Mutating a minibinder against a bacterial helix-turn-helix protein

Our target is a bacterial helix-turn-helix domain-containing protein, with this sequence: MVTYPSGVTDDDRVFKALADPTRRFLLDLLFERDGRTLTELEAEVEMTRFGVMKHLRVLEEAGLVVTRKAGREKLHHLNAVPIRLVHDRWIDKYTERRVSALADLKAELEARHEREHRPGEQGVDQGDPAGGVGRDHQH

We start from this 67-residue minibinder: QSEEEEFIEFFRWLIRSPNLRRLFYRKLLRMIRKNGDYDEELLRLYARAAGKKSVEEFLRELRRVAQ

Predicted starting complex, target first:
């Protein structure tokens, strides 16, 4: 029953998890051969079992490692989905900025077209003063 | 301190892993081939994160690693 700290986003957890070279190496091991025990993982790094457990916990909290029980063993599996989602969200933000700029341009062009159409027409008869008699005319 | 800087740092850390680098380079190459006229500003960001001097140098690395 572990809760994440308030105010930390999933992207922040992924960034934090991937900032450490040991954690990236652990993910590479799982990419090469998925479904490893803690003992198998600690055999590949030069640190204590407790140190490896702490790294795996950070990876699990970021969603980059998931565990599955197989008999008496706990197997660690790579989950690359959060990494892909971070990358996709960045691409989406870039694309959204570009789409928003085009939408702003389109709105400006449409506003120019309406001004050239004369406001009286757009006033849709309810906004037009007193019979629409422009002294400059309207004529 | 911007989202751009966060992405560059993220991508730089990501590509230090050979397996993750290959996975993402394959994704990028597919996106470039699909679009044909990929945004050069975005390619400069990837090149910078990968430590390449130019987009051209980055694209050569991309093709080589993605196979």
């Amino acid at each position: 029953m572990v809760t994440y700290p308030s105010g930390v986003t999933d992207d922040d957890r992924v960034f934090k998890a991937l900032a450490d070279p040991t954690r990236r190496f652990l993910l590479d091991l799982l990419f090469e051969r998925d479904g490893r025990t803690l003992t198998e993982l600690e055999a590949e790094v030069e640190m204590t079992r407790f140190g490896v457990m702490k790294h795996l916990r950070v990876l699990e909290e970021a969603g980059l490692v998931v565990t599955r029980k197989a008999g008496r063993e706990k197997l660690h599996h790579l989950n690359a989905v959060p990494i892909r989602l971070v990358h996709d969200r960045w691409i989406d933000k870039y694309t959204e900025r570009r789409v928003s700029a085009l939408a702003d341009l389109k709105a400006e062009l449409e506003a120019r077209h309406e001004r050239e159409h004369r406001p009286g027409e757009q006033g849709v008869d309810q906004g037009d003063p007193a019979g629409g008699v422009g002294r400059d005319h309207q004529h | 301190q911007s989202e751009e800087e966060e992405f560059i740092e993220f991508f730089r850390w990501l590509i230090r892993s050979p397996n993750l680098r290959r996975l993402f380079y394959r994704k990028l190459l597919r996106m470039i081939r699909k679009n044909g006229d990929y945004d050069e500003e975005l390619l400069r960001l990837y090149a910078r994160a990968a430590g390449k001097k130019s987009v051209e140098e980055f694209l050569r690395e991309l093709r080589r690693v993605a196979q």

Every structure and outcome I describe is a computational prediction, not a measurement.

Here's my read on F7L, in the binder's first helix: probably a loss in predicted affinity. Leucine keeps the position hydrophobic but gives up the aromatic ring. Neither this mutant nor the starting design can be placed reliably on the target, so contacts can't tell us why. The starting design remains the current lead.

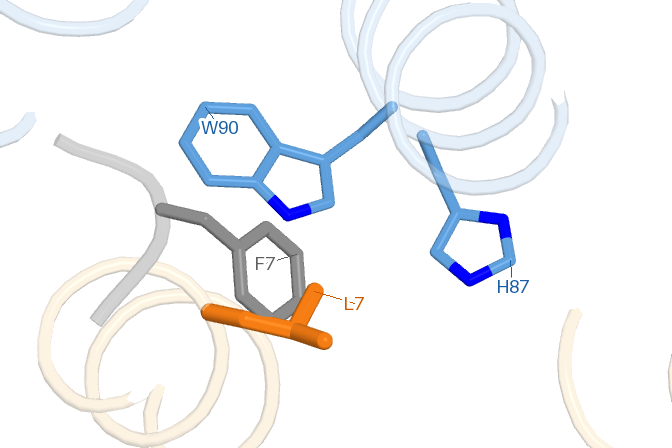
F7L beside target H87 and W90, with the old side chain gray, the new one orange and target residues blue. Dashes in these pictures mark polar contacts in a single prediction; the discussion ignores those that don't recur across predictions.

W13N, in the same helix, is predicted to be highly beneficial for binding. With tryptophan, the binder has no settled placement. Now it has one, with N13 resting against target L18 and hydrogen bonding to target R24. I infer that a small polar amide suits this spot beside an arginine better than a bulky ring. This mutant becomes the current lead.

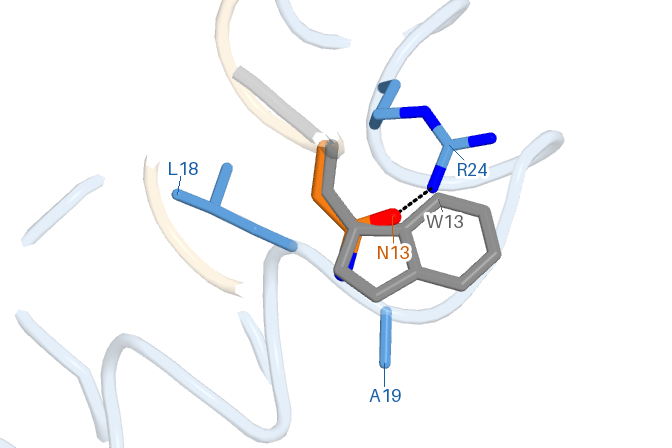
W13N beside target L18, A19 and R24.

Looking at S17E, in the loop after that helix, the predicted verdict is strongly unfavorable. The serine hydrogen bonds to target D28, and with glutamate the binder loses its reliable placement. Replacing a small hydrogen bond donor with a longer acid, next to another acid, plausibly brings both crowding and repulsion.

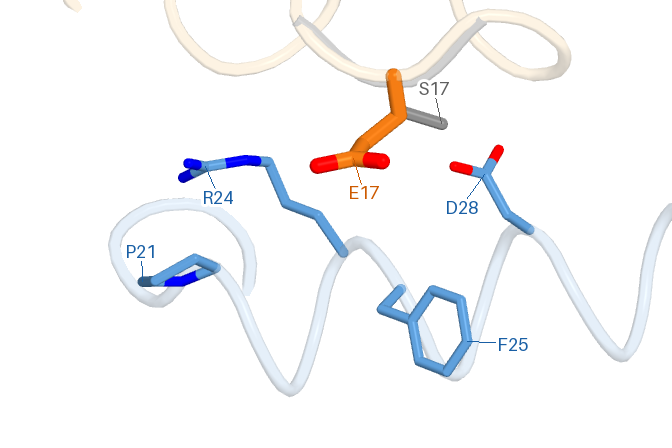
S17E laid onto the earlier design's pose, with target P21, R24, F25 and D28.

In the N19L mutant, predicted recognition of the target is far poorer than in the current lead. N19, early in the binder's second helix, lies against target F31 and hydrogen bonds with target D28, using backbone atoms on both sides. Leucine touches target F31 and E32, but those bonds disappear, and hydrophobic contact apparently can't replace them.

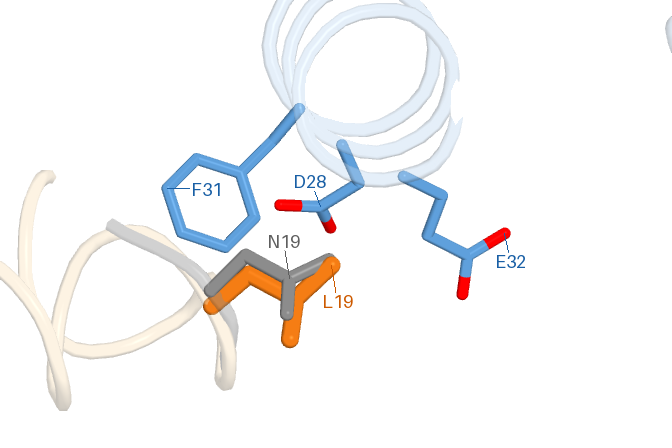
N19L beside target D28, F31 and E32.

My read on S17E+N35Y: probably a large loss in predicted affinity. The serine's bond to target D28 goes, along with any dependable placement. Binder N35, also in a loop, has no lasting target contact, and tyrosine there offers no rescue.

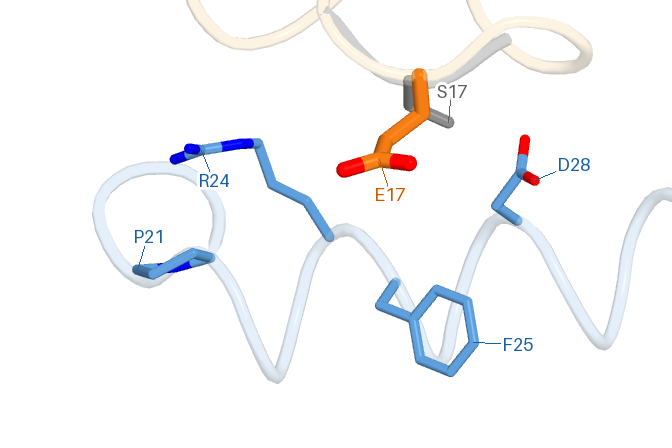
S17E beside target P21, R24, F25 and D28.

S17E+K27L is expected to be detrimental to binding, relative to the current lead. E17 lies against target R24 and D28, putting like charges together where the serine has a hydrogen bond. In the second helix, K27 touches target R84, hydrogen bonds to target H87 and forms a salt bridge with target D88. Leucine still touches R84 and H87 but makes neither polar link. The drop is smaller than with S17E alone, hinting that leucine softens the damage.

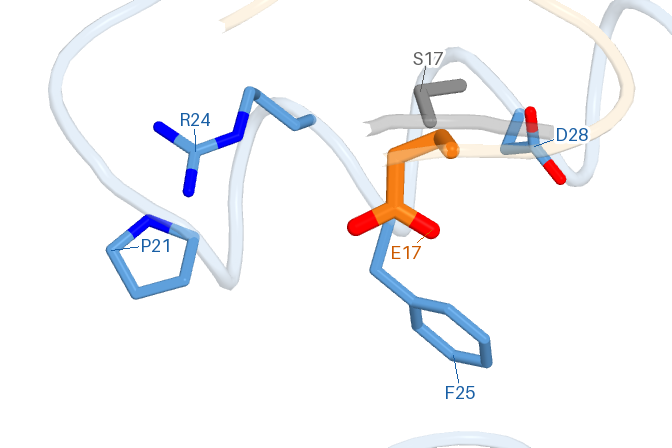
S17E among target P21, R24, F25 and D28.

For N19L+M31K, the computed binding verdict is strongly unfavorable. L19 again lacks the hydrogen bonds to target D28. Further along the second helix, M31 leans on target H87, whereas lysine finds no steady partner. Binder K27, a turn away, also loses its bonds to target H87 and D88.

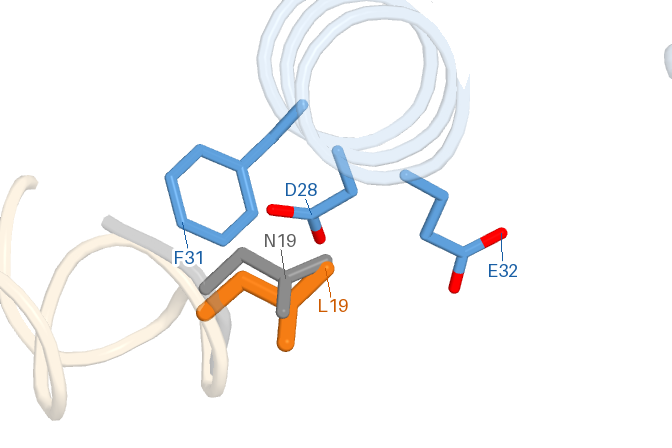
N19L with target D28, F31 and E32.

With M31K alone, modelled recognition is poorer than in the current lead. The methionine's contact with target H87 gives way to a glancing one with target D88, and binder K27 loses hold of target R84 and H87. Perhaps two lysines a turn apart disturb each other.

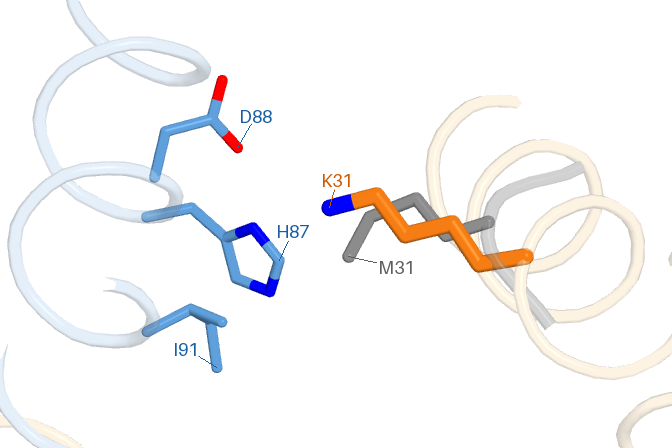
M31K beside target H87, D88 and I91.

Here's my read on S17E+M31K: probably a steep fall in predicted affinity. This time K31 trades the contact with target H87 for a salt bridge to target D88. But E17 puts its negative charge beside target D28, binder F10 loses target V14, and binder D39 loses its hydrogen bond to target Y94. The new bridge doesn't seem to compensate.

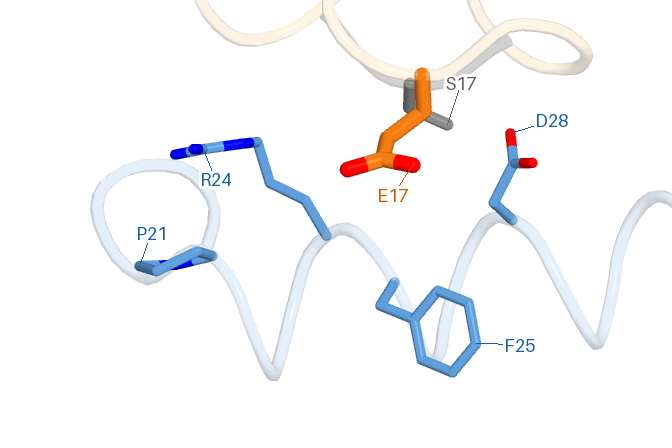
S17E with target P21, R24, F25 and D28.

L20Q is predicted to be severely detrimental to binding. This second-helix leucine nestles against target L27 and I83, and with glutamine the binder's placement becomes uncertain. The likely problem is a polar amide facing hydrophobic side chains that can't satisfy its hydrogen bonds.

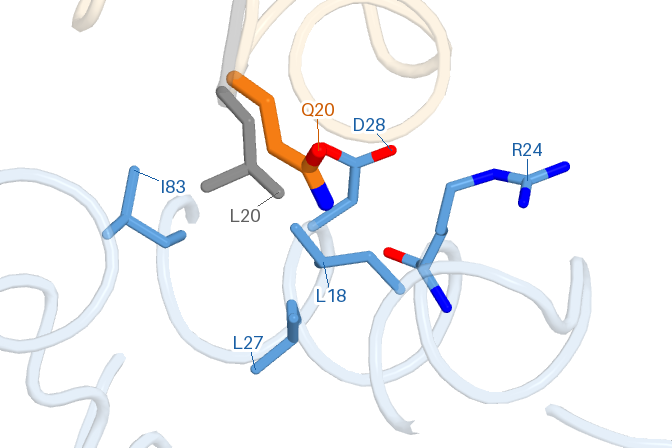
L20Q laid onto the earlier design's pose, with target L18, R24, L27, D28 and I83.

Looking at K27L+R30E, both in the second helix, the predicted verdict is favorable. Binder L27 keeps the contact with target R84 while giving up the lysine's bonds to target H87 and D88. Position 30 has no steady target contact before or after. Elsewhere, binder L14, N19 and L20 gain contacts with target L18, D28 and R24, respectively. Less positive charge near R84 may help, but neither mutation is tested alone, so I can't divide the credit. Both join W13N in the current lead.

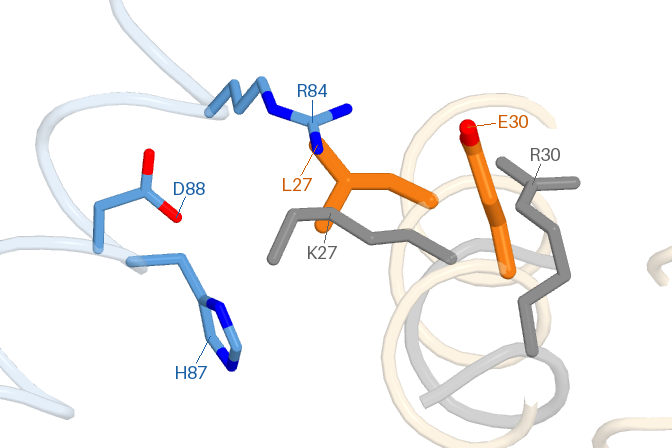
K27L+R30E with target R84, H87 and D88.

In the N19L+F24I mutant, predicted recognition is far poorer. Position 19 again loses its bonds to target D28. F24, in the second helix, spans target I83 and H87, while the smaller isoleucine reaches only H87, and binder N13 loses its bond to target R24. Since N19L is so costly alone, the share due to F24I is unclear.

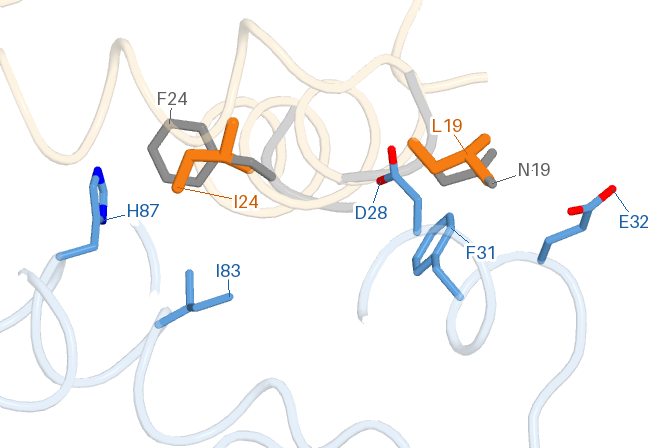
N19L+F24I with target D28, F31, E32, I83 and H87.

My read on L23F: probably no real difference in predicted affinity. The leucine, in the second helix, meets target F31 and A80. The larger ring adds target I83, but binder F24 loses that same contact, and binder E41 loses its salt bridge to target R98. The changes may cancel, and we keep leucine.

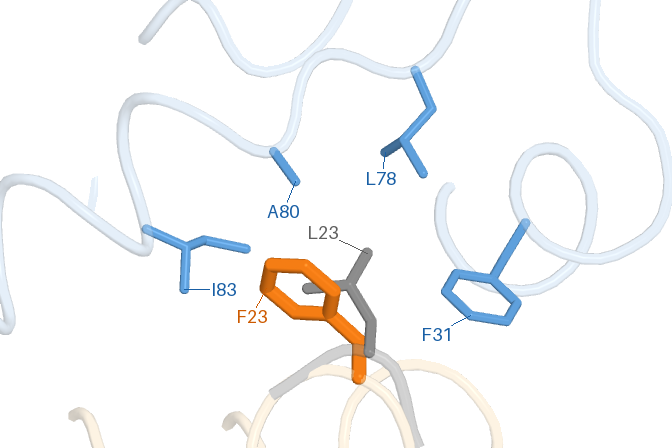
L23F beside target F31, L78, A80 and I83.

M31K, now made on the lead carrying K27L+R30E, is expected to be neutral for binding. The lysine exchanges methionine's contact with target H87 for a salt bridge to target D88. With binder K27 and R30 gone, a positive charge may be easier to accommodate, so a mutation's effect can depend on its neighbors. Methionine stays.

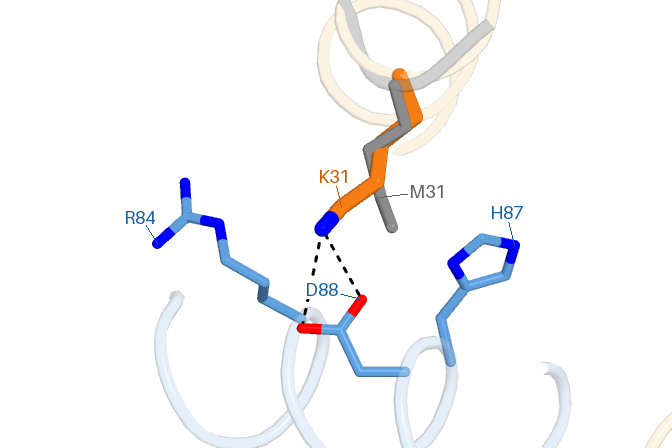
M31K beside target R84, H87 and D88.

For N19E, the computed verdict is strongly unfavorable. Glutamate still touches target D28 and F31, but loses the hydrogen bonds and brings its charge close to target E32. Uncharged leucine also fares badly here, so the missing bonds look like the common cause.

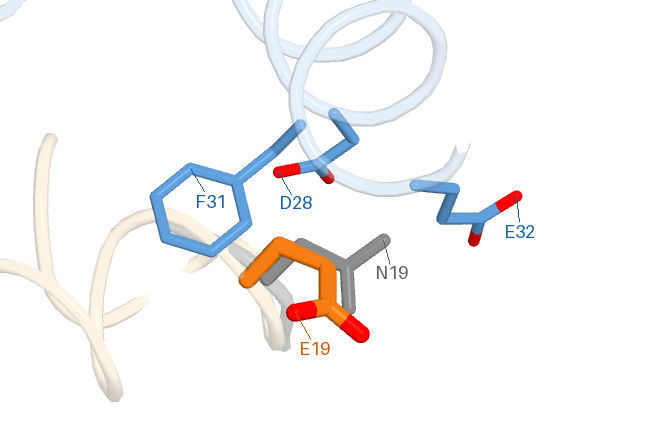
N19E beside target D28, F31 and E32.

In the S17V mutant, modelled recognition is poorer than in the current lead. The serine now only grazes target R24 and D28. Valine presses against both, and binder N13 and N19 even gain hydrogen bonds, though binder F24 loses target I83. The contacts don't readily explain the decline, but a branched side chain may fit this loop poorly.

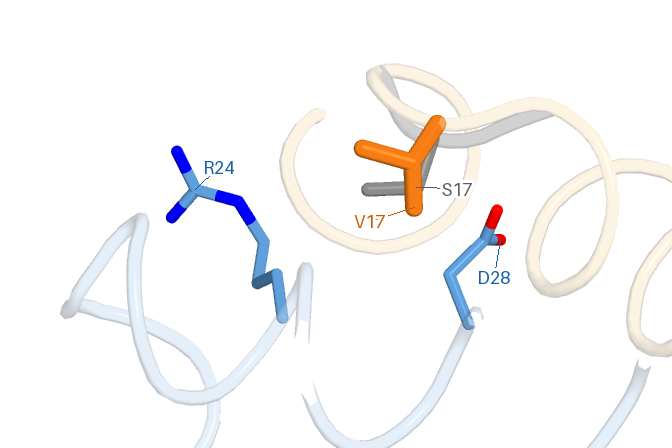
S17V beside target R24 and D28.

Here's my read on L14F+M31T: probably a large loss in predicted affinity. In the first helix, F14 keeps the leucine's contacts with target L18 and I83. However, binder F10 loses target V14 and I83, and binder N13 loses target L18, as though the ring displaces its neighbors. The short T31 only skims target R84 and H87, where methionine rests on H87. Either mutation could be responsible.

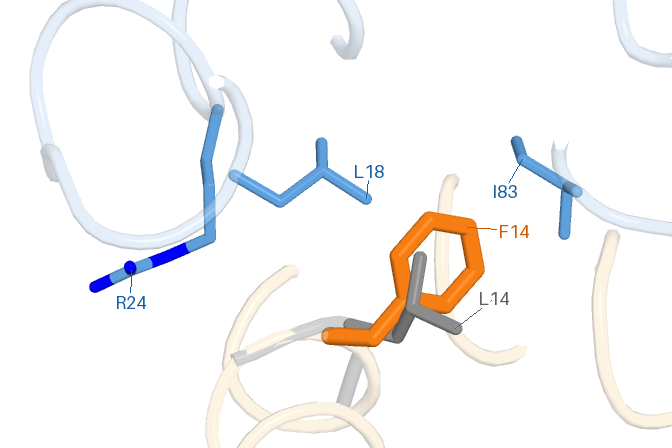
L14F beside target L18, R24 and I83.

E4N+S17N is predicted to be strongly detrimental to binding. E4, in the first helix, lies against target W90, while the shorter asparagine just brushes target W90 and R97. N17 sits more firmly on target D28 than serine does. Lost reach or a crowded loop could explain this, and the current lead stands.

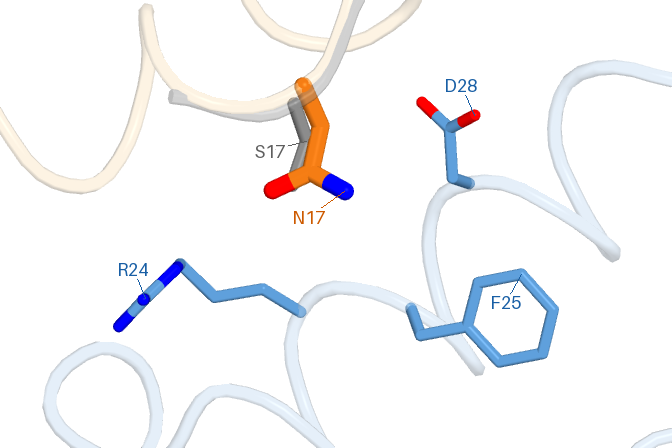
S17N beside target R24, F25 and D28.

The best design overall is W13N+K27L+R30E, with a confidently modelled interface and far better predicted binding than the start. Its sequence is: QSEEEEFIEFFRNLIRSPNLRRLFYRLLLEMIRKNGDYDEELLRLYARAAGKKSVEEFLRELRRVAQ

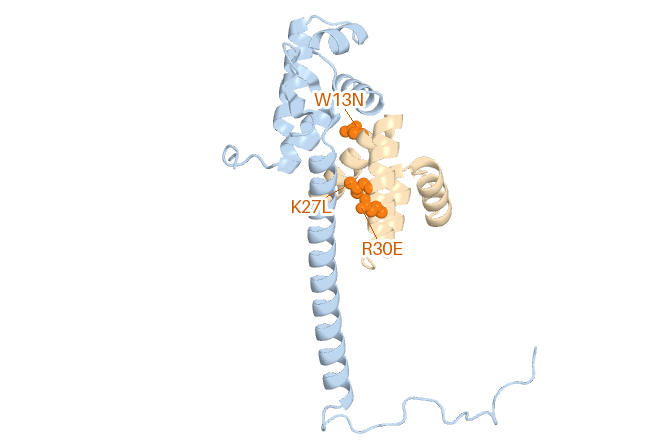
The whole final complex, with the target pale blue, the binder pale orange and the side chains of W13N+K27L+R30E as orange spheres.

So what does this target want? Around target R24 and D28, the predictions favor compact, uncharged polar binder residues: asparagine at 13 and 19 for hydrogen bonds, and serine at 17. Beside them, they favor hydrophobic side chains, with binder F10 and L14 on target L18 and I83, binder L20 on target L27, and leucine or phenylalanine at 23 on target F31. Near target R84, they favor leucine at 27 together with glutamate at 30.

The modelled interface also rests on binder F7, F24, L28, M31 and Y46 around target H87, binder E4 and L45 on target W90, and binder L42 on target I91 and Y94. The binder's acids make salt bridges, E3 with target K93, and D39 and E41 with target R98, though these positions are untested.

The predictions argue against acids facing target D28 and E32, tryptophan at binder position 13, side chains larger than serine at 17, losing the hydrogen bonds at 19, a polar residue at 20, and lysine at 31 while its neighbors are positively charged.